Exploring a nanobody interface with a plant MATH domain

The target is the MATH domain of MATH domain and coiled-coil domain-containing protein At3g58340, from Arabidopsis thaliana.

Target sequence: DKKFCWEIKNFSSLNSERCHSVPVVIGDCKWRLVAFPKGYKADYLSLYLEVADFKSLPSGWRRYVKFRACIVNQLSQELSVQQETQRWFDQNAPGWGFENMLLLTELNAKDGGFLVNGQVMIVAEV

Starting nanobody, numbered sequentially along the chain: EVQVVESGGGLVQPGGSLRLSCAASGFPSNVFIQAMAWYRQAPGNQHERVAIIGNSGTTLYRDSVKGRFTISRDNAKNTGYLQMNSLKSEDTAVYYCATRAVYRGPTIVPKYYWGQGTQVTVSS

This is the structural model for those sequences.
């Protein structure tokens, strides 16, 4: 298992529909996290794991992945939100994750611990 | 069926006190309540979280209520409480209990369950 951290700076000022982390090499693939800060359907932060260079992989490639993601509560770790799933990734499904990762009202709660100094902190394990 | 039911709202003068209760029931055996929270909404405003308490008793409060409100929970009864002291007119709102329930199985999935709300009115 490989663990990595993504700090999304200036989260409240993001004006793009999606953003992504720097890719991390795991095995023979580059993986990255993709977030929809305003939500795919507007009520939740959405978070996905994606094969960053999937178009350069040979036809028929497949990877079985256990994906665990944690939105860190920076004031109290007990209150962090974790989701976990496992599935095959391939050319037809190069990204997968959590459409309803964290309720936006909870993420944006004042003094709530998820958004601190304009930053959201995500820890992933693959 | 999961149910979340608030009680304890009412009309109170400024400086007064109220105690809200949140009774949660009907969860399957593979689920625990990771957190219980109180939100409030005044007319024309967005929902705002007032306080949250974790399964082991860790709390966070909105700064505007810190020192005046105390959240607690009784895990054996799946019941949460919000003791509200030194109430101000600005605390007038419908108060909602929310539970973050975690389903454990082949995946880990949190779900949120909300009550219907209880009115708190602080008026002289």
């Amino acid at each position: 298992d490989k663990k990595f951290c993504w700090e999304i700076k200036n989260f409240s000022s993001l004006n793009s529909e999606r953003c992504h982390s720097v890719p991390v090499v795991i095995g023979d693939c580059k993986w990255r996290l993709v977030a929809f800060p305003k939500g795919y359907k507007a009520d939740y932060l959405s978070l996905y794991l994606e094969v960053a260079d999937f178009k350069s992989l040979p036809s028929g490639w497949r990877r079985y992945v256990k994906f665990r993601a944690c939105i860190v509560n920076q004031l109290s770790q007990e209150l962090s939100v974790q989701q976990e799933t496992q599935r095959w990734f391939d050319q037809n499904a190069p990204g997968w994750g959590f459409e309803n990762m964290l309720l936006l009202t909870e993420l944006n709660a004042k003094d709530g611990g998820f958004l601190v100094n304009g930053q959201v902190m995500i820890v992933a394990e693959v | 069926e999961v149910q979340v039911v608030e009680s304890g709202g009412g009309l109170v003068q400024p400086g007064g006190s109220l105690r809200l209760s949140c009774a949660a029931s009907g969860f399957p055996s593979n689920v625990f309540i990771q957190a219980m929270a109180w939100y409030r909404q005044a007319p024309g405003n967005q929902h705002e979280r007032v306080a949250i308490i974790g399964n082991s008793g860790t709390t966070l409060y909105r700064d505007s209520v810190k020192g005046r409100f105390t959240i607690s929970r009784d895990n054996a009864k799946n019941t949460g409480y919000l003791q509200m002291n030194s109430l101000k007119s600005e605390d007038t709102a419908v108060y909602y209990c929310a539970t973050r329930a975690v389903y454990r199985g082949p995946t880990i999935v949190p779900k949120y369950y909300w009550g219907q709300g209880t009115q708190v009115t602080v008026s002289s």

All structures here are computer models, and the effects on binding are predicted from them, not measured.

Problem: What does T58A+V109I do to the starting nanobody?

Solution: The pair is predicted to be tolerated, without a gain, so the start remains the parent, the design each round builds on. In the binder's CDR2 loop, Ala58 lacks the hydroxyl that hydrogen-bonds to target Glu78, but rests against that residue and bonds through its backbone instead. In CDR3, neither valine nor isoleucine at 109 makes lasting contact.

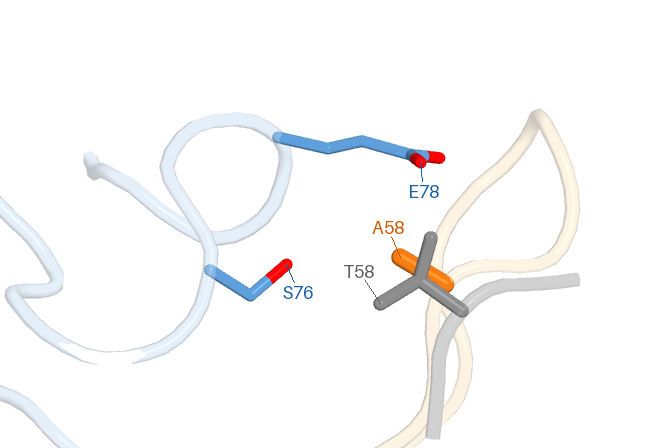
T58A, with the old side chain gray, the new one orange, and target Ser76 and Glu78 blue. Here and below, any dashes link polar atoms that lie close in one sampled model; only those that persist from model to model count as bonds in the text.

Problem: How does S56K+V109I compare?

Solution: Predicted binding is about the same, and the parent stays. Binder Lys56 trades serine's side-chain hydrogen bond to target Glu78 for packing, while keeping the backbone bond. Despite the opposite charges, no salt bridge appears.

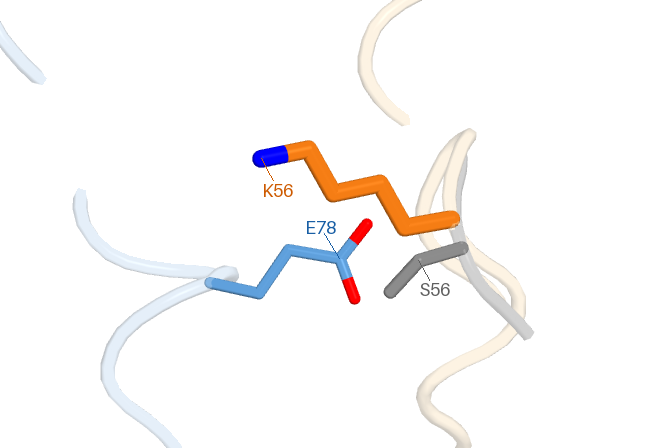
S56K beside target Glu78.

Problem: What happens with I52N+N55H, both in CDR2?

Solution: This variant is expected to be a slightly weaker binder and is set aside. Binder Ile52 packs against target Leu79, whereas polar Asn52 only grazes it, a plausible cost. His55 preserves the backbone bond to target Glu78, but the binder's framework Arg49 loses its salt bridge to target Glu106.

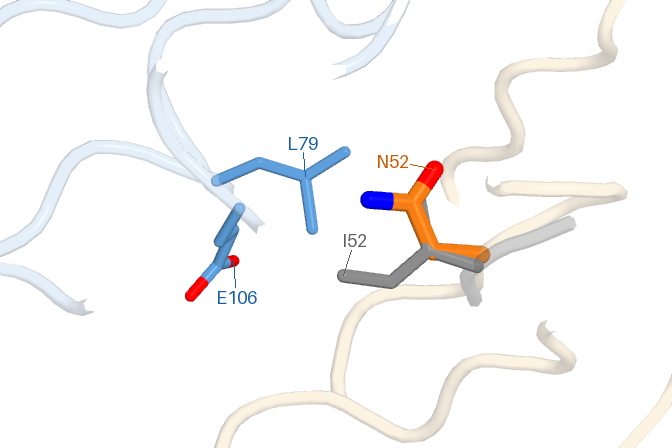
I52N with target Leu79 and Glu106.

Problem: What is the effect of I53L+L60I+R100Y+I108W?

Solution: The combination is predicted to be severely damaging and is dropped. No reliable bound arrangement emerges, so only the parent offers clues. There, binder Ile53 hardly meets the target, but Leu60 nestles against target Leu75, Leu79 and Gly112. Binder Arg100 forms a salt bridge with target Glu106, which tyrosine cannot reproduce, and binder Ile108 pairs backbones with target Glu84. Disturbing any of these could matter.

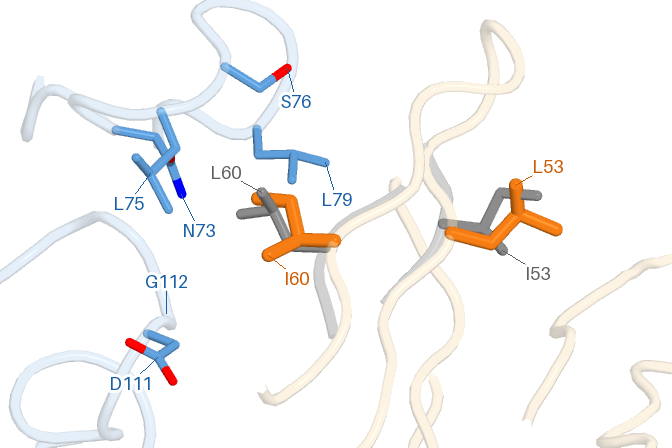
L60I and I53L with target Leu75, Leu79 and Gly112.

Problem: How does the nanobody respond to Q34L+G54Y?

Solution: It is predicted to bind far more weakly, with no trustworthy placement, so the parent stands. In CDR1, leucine cannot supply Gln34's hydrogen bond to the backbone of target Ser80. Binder Gly54 lies just beside target Glu78 and Leu79, where a tyrosine ring may not fit.

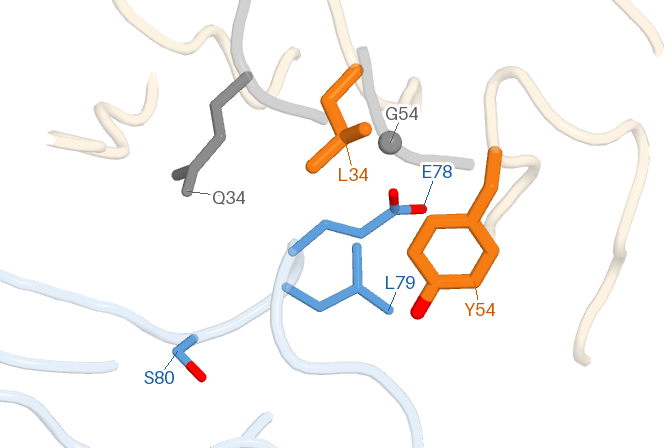
Q34L and G54Y near target Glu78, Leu79 and Ser80.

Problem: What comes of N55H+P106Q?

Solution: This design is expected to be a stronger binder and becomes the parent. Binder His55 keeps asparagine's backbone bond to target Glu78, while in CDR3, Gln106 gives up proline's backbone bond to target Gln86 and only brushes it. These contacts do not explain the gain.

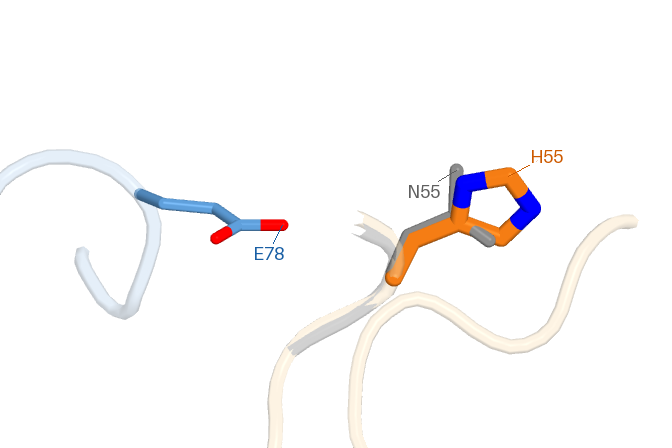
N55H beside target Glu78.

Problem: What does S56K+T58A do on this parent?

Solution: The substitutions are predicted to be tolerated, but bring no advantage and are not kept. Both binder positions exchange side-chain hydrogen bonds to target Glu78 for packing, and both bond to it through their backbones. Neither hydroxyl seems essential.

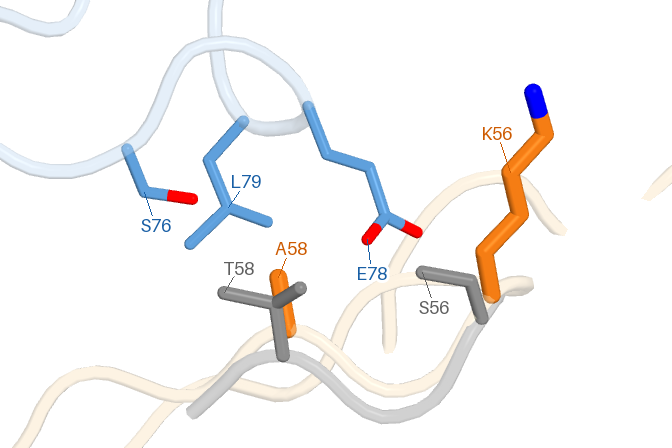
T58A and S56K with target Ser76, Glu78 and Leu79.

Problem: How does H55R+T58S+Q106P+I108Y fare?

Solution: It is predicted to bind more weakly and is discarded. Binder Arg55 and Ser58 still hydrogen-bond to target Glu78, but CDR3 loosens. Its Pro106 has no stable contact, and Tyr108 loses isoleucine's packing and backbone pairing with target Glu84. The bulky ring may sit poorly along this strand, though it is not tested alone.

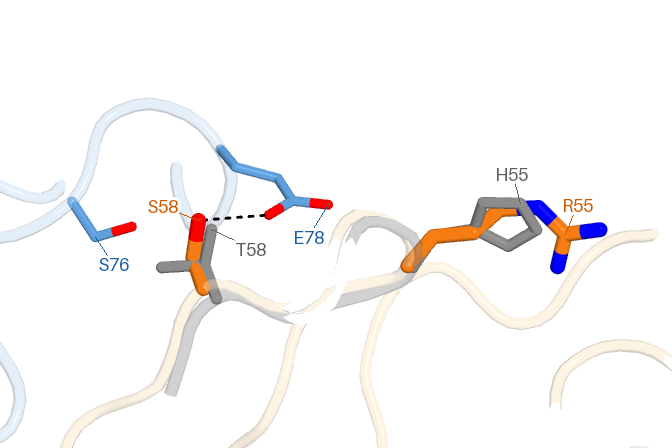
T58S and H55R with target Ser76 and Glu78.

Problem: What follows from H55N+L60S+R100I+V109L?

Solution: The result is expected to be a much weaker binder, and the parent is retained. Its position on the target is uncertain. Serine probably cannot replace binder Leu60 against target Leu75 and Leu79, and isoleucine lacks the charge that pairs binder Arg100 with target Glu106. Positions 60 and 100 again change together, so their effects cannot be separated.

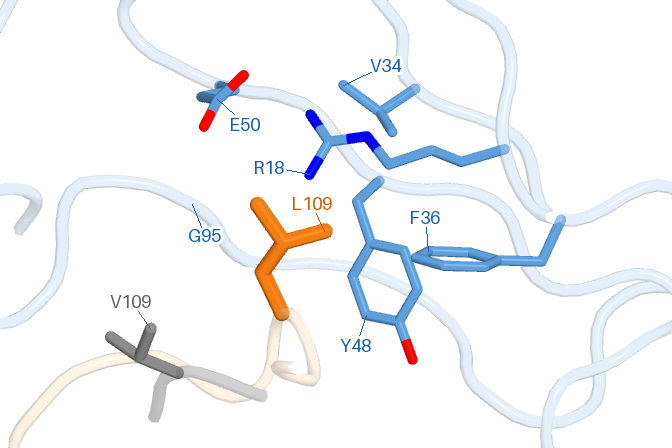
V109L, with the old binder overlaid on the new pose, near target Phe36, Tyr48 and Glu50.

Problem: Where does I52V+S56K+T58N+P110T leave the design?

Solution: Predicted binding is essentially level, so nothing is carried forward. Binder Val52 maintains the hydrophobic contact with target Leu79, and CDR2 still holds target Glu78. Where binder Pro110 simply leans on target Gln83, threonine adds packing with target Val81 and hydrogen bonds to target Gln82 and Gln83. Lost framework packing against target Lys110 and Asp111 may offset this.

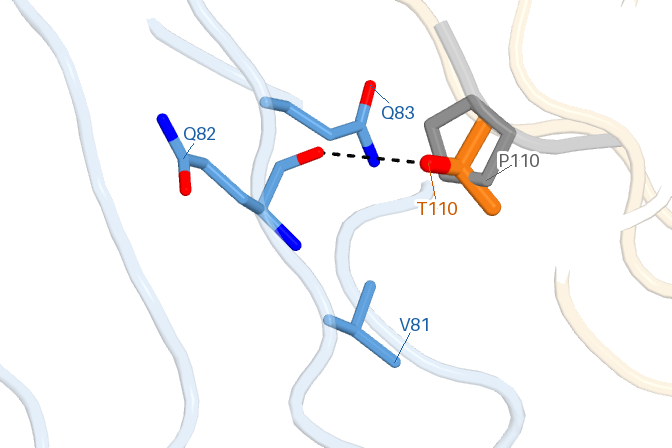
P110T along target Val81, Gln82 and Gln83.

Problem: What about T107D+V109I, both in CDR3?

Solution: The pair is predicted to be tolerated, leaving the parent in place. Binder Asp107 keeps threonine's packing against target Thr85, adds a hydrogen bond to it and forms a salt bridge with target Arg87. Binder Ile109 has no consistent partner. The new polar contacts may only repay the cost of displacing water.

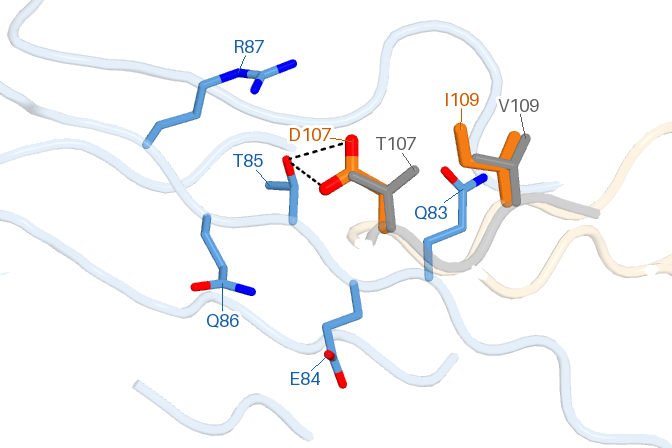
T107D and V109I along target Gln83 through Arg87.

Problem: How does I52K+V109Q turn out?

Solution: It is predicted to be highly damaging and is not adopted. No dependable complex emerges, but lysine would put a charge where binder Ile52 meets hydrophobic target Leu79. That reading fits the milder rounds with uncharged valine and asparagine, although a contribution from binder Gln109 cannot be excluded.

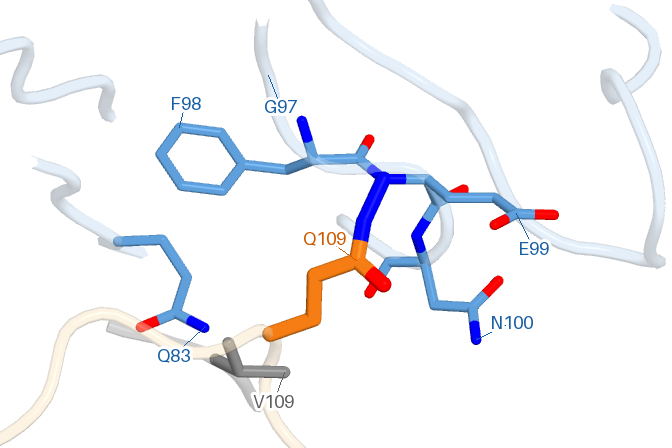
V109Q, with the old binder overlaid on the new pose, near target Gln83, Phe98 and Glu99.

Problem: What is the result of H55N+S56K+T58A+T107D?

Solution: This variant is predicted to bind slightly more tightly and takes over as parent. Binder Gly57 joins Asn55, Lys56 and Ala58 in making backbone hydrogen bonds to target Glu78, and packing replaces the hydroxyl bonds at 56 and 58. Such a cradle of backbone groups can suit a carboxylate well. Binder Asp107 also adds a hydrogen bond to target Thr85, so either loop could contribute.

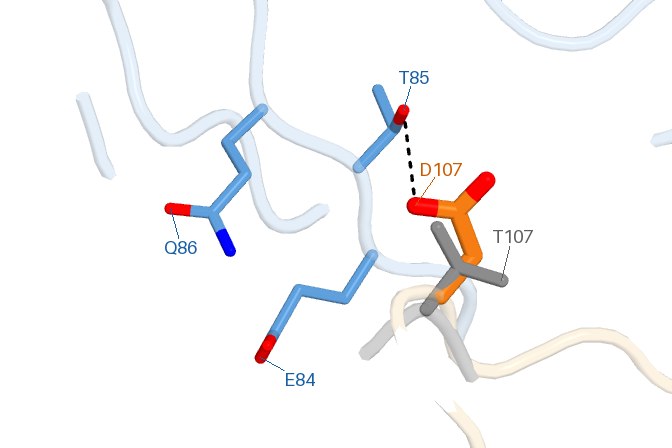
T107D with target Glu84, Thr85 and Gln86.

Problem: What does I52L+L60D+Y61H+P110H bring?

Solution: The set is predicted to be damaging and is left behind. Binder Leu52 still meets target Leu79, position 61 has little contact to lose, and His110 gains hydrogen bonds. However, binder Asp60 gives up leucine's snug fit against target Leu75, Leu79 and Gly112, and a charge probably suits this greasy patch poorly. The salt bridge from binder Arg49 to target Glu106 also disappears.

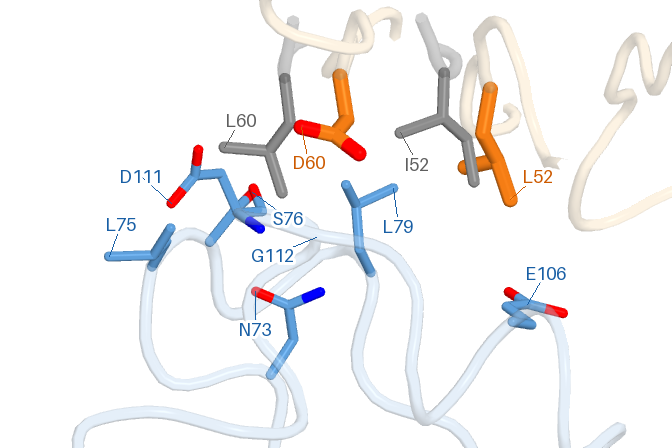
L60D and I52L with target Leu75, Leu79, Glu106 and Gly112.

Problem: How does Q34S+P110V compare with the parent?

Solution: The pair is predicted to be advantageous and gives the new parent. Binder Ser34 loses glutamine's bond to target Ser80, but binder Val110 keeps proline's packing against target Gln83, adds a backbone bond to it and reaches target Val81. Unlike proline, valine has a backbone NH and favors extended conformations, which may help beside a strand. Binder Arg100 also gains a bond to the backbone of target Leu79. Neither substitution is tested alone.

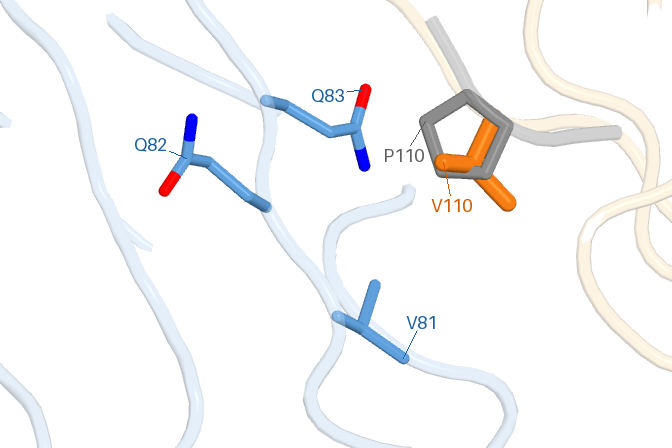
P110V along target Val81, Gln82 and Gln83.

Problem: What changes with K56S+V102I?

Solution: Binding is expected to be much the same, so the parent stays. Binder Ser56 loses lysine's packing against target Glu78 but keeps the backbone bond, again suggesting that this side chain is secondary. Binder position 102 makes no persistent contact either way.

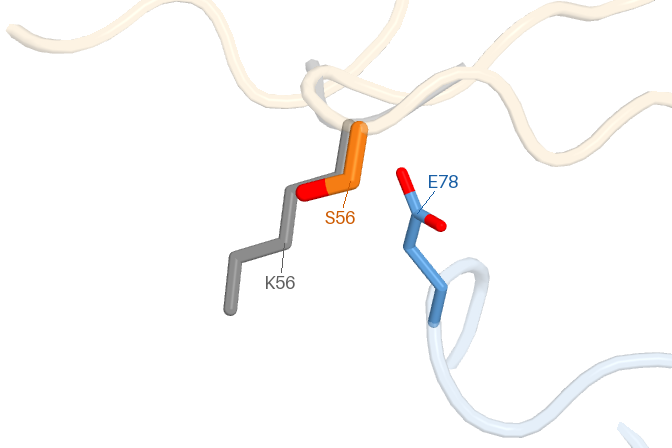
K56S beside target Glu78.

Problem: What is the effect of Q106P+V109I?

Solution: Together they are predicted to be tolerated, with no gain, and are not kept. Binder position 106 only skims target Gln86 as either residue, while binder Ile109 swaps valine's faint contact with target Gln83 for packing against target Phe98. This cautions against crediting Gln106 alone for the earlier gain from N55H+P106Q.

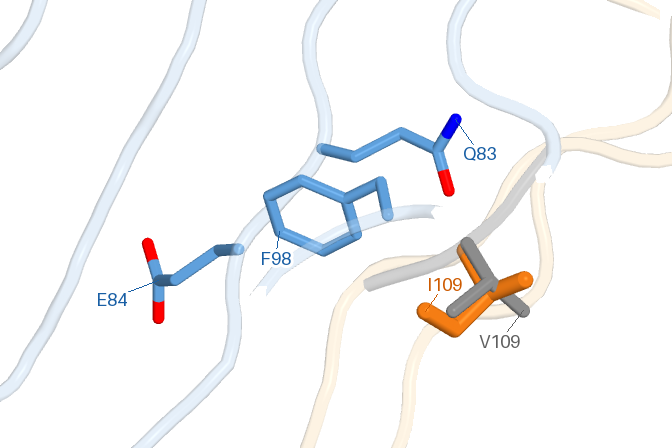
V109I with target Gln83, Glu84 and Phe98.

The best design overall comes from the Q34S+P110V round. It carries Q34S+S56K+T58A+P106Q+T107D+P110V relative to the start and is predicted to bind far more tightly.

Final sequence: EVQVVESGGGLVQPGGSLRLSCAASGFPSNVFISAMAWYRQAPGNQHERVAIIGNKGATLYRDSVKGRFTISRDNAKNTGYLQMNSLKSEDTAVYYCATRAVYRGQDIVVKYYWGQGTQVTVSS

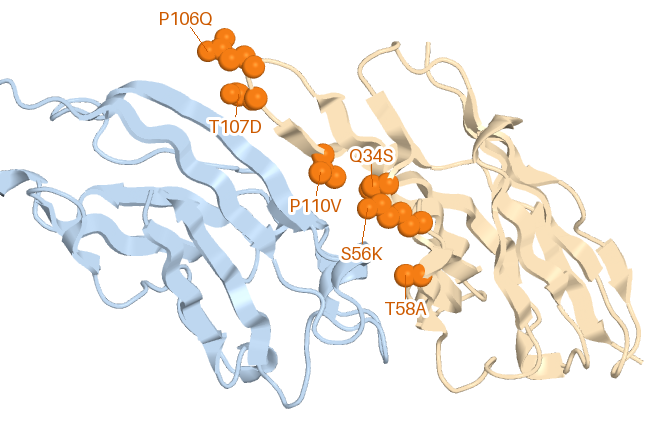
The final complex, with the target pale blue, the binder pale orange and side chains that differ from the start as orange spheres.

The predictions favor a binder that covers target Leu75 and Leu79 with hydrophobic side chains: leucine at 60, and isoleucine or perhaps valine at 52. Binder positions 55 to 58 hold target Glu78 mainly through their backbone and accept varied side chains. The best model also keeps binder Arg49 and Arg100 paired with target Glu106, while binder Tyr112 hydrogen-bonds to that glutamate and joins binder Trp114 against target Leu103.

Along the target strand from Val81 to Thr85, the favored CDR3 has Ile108 and Val110, branched residues that combine packing with backbone hydrogen bonds, and a small polar residue at 107. Changes to avoid, all inferred from combined substitutions, are polar or charged residues at binder positions 52 and 60, large rings at 54 and 108, and replacing Leu60 and Arg100 together.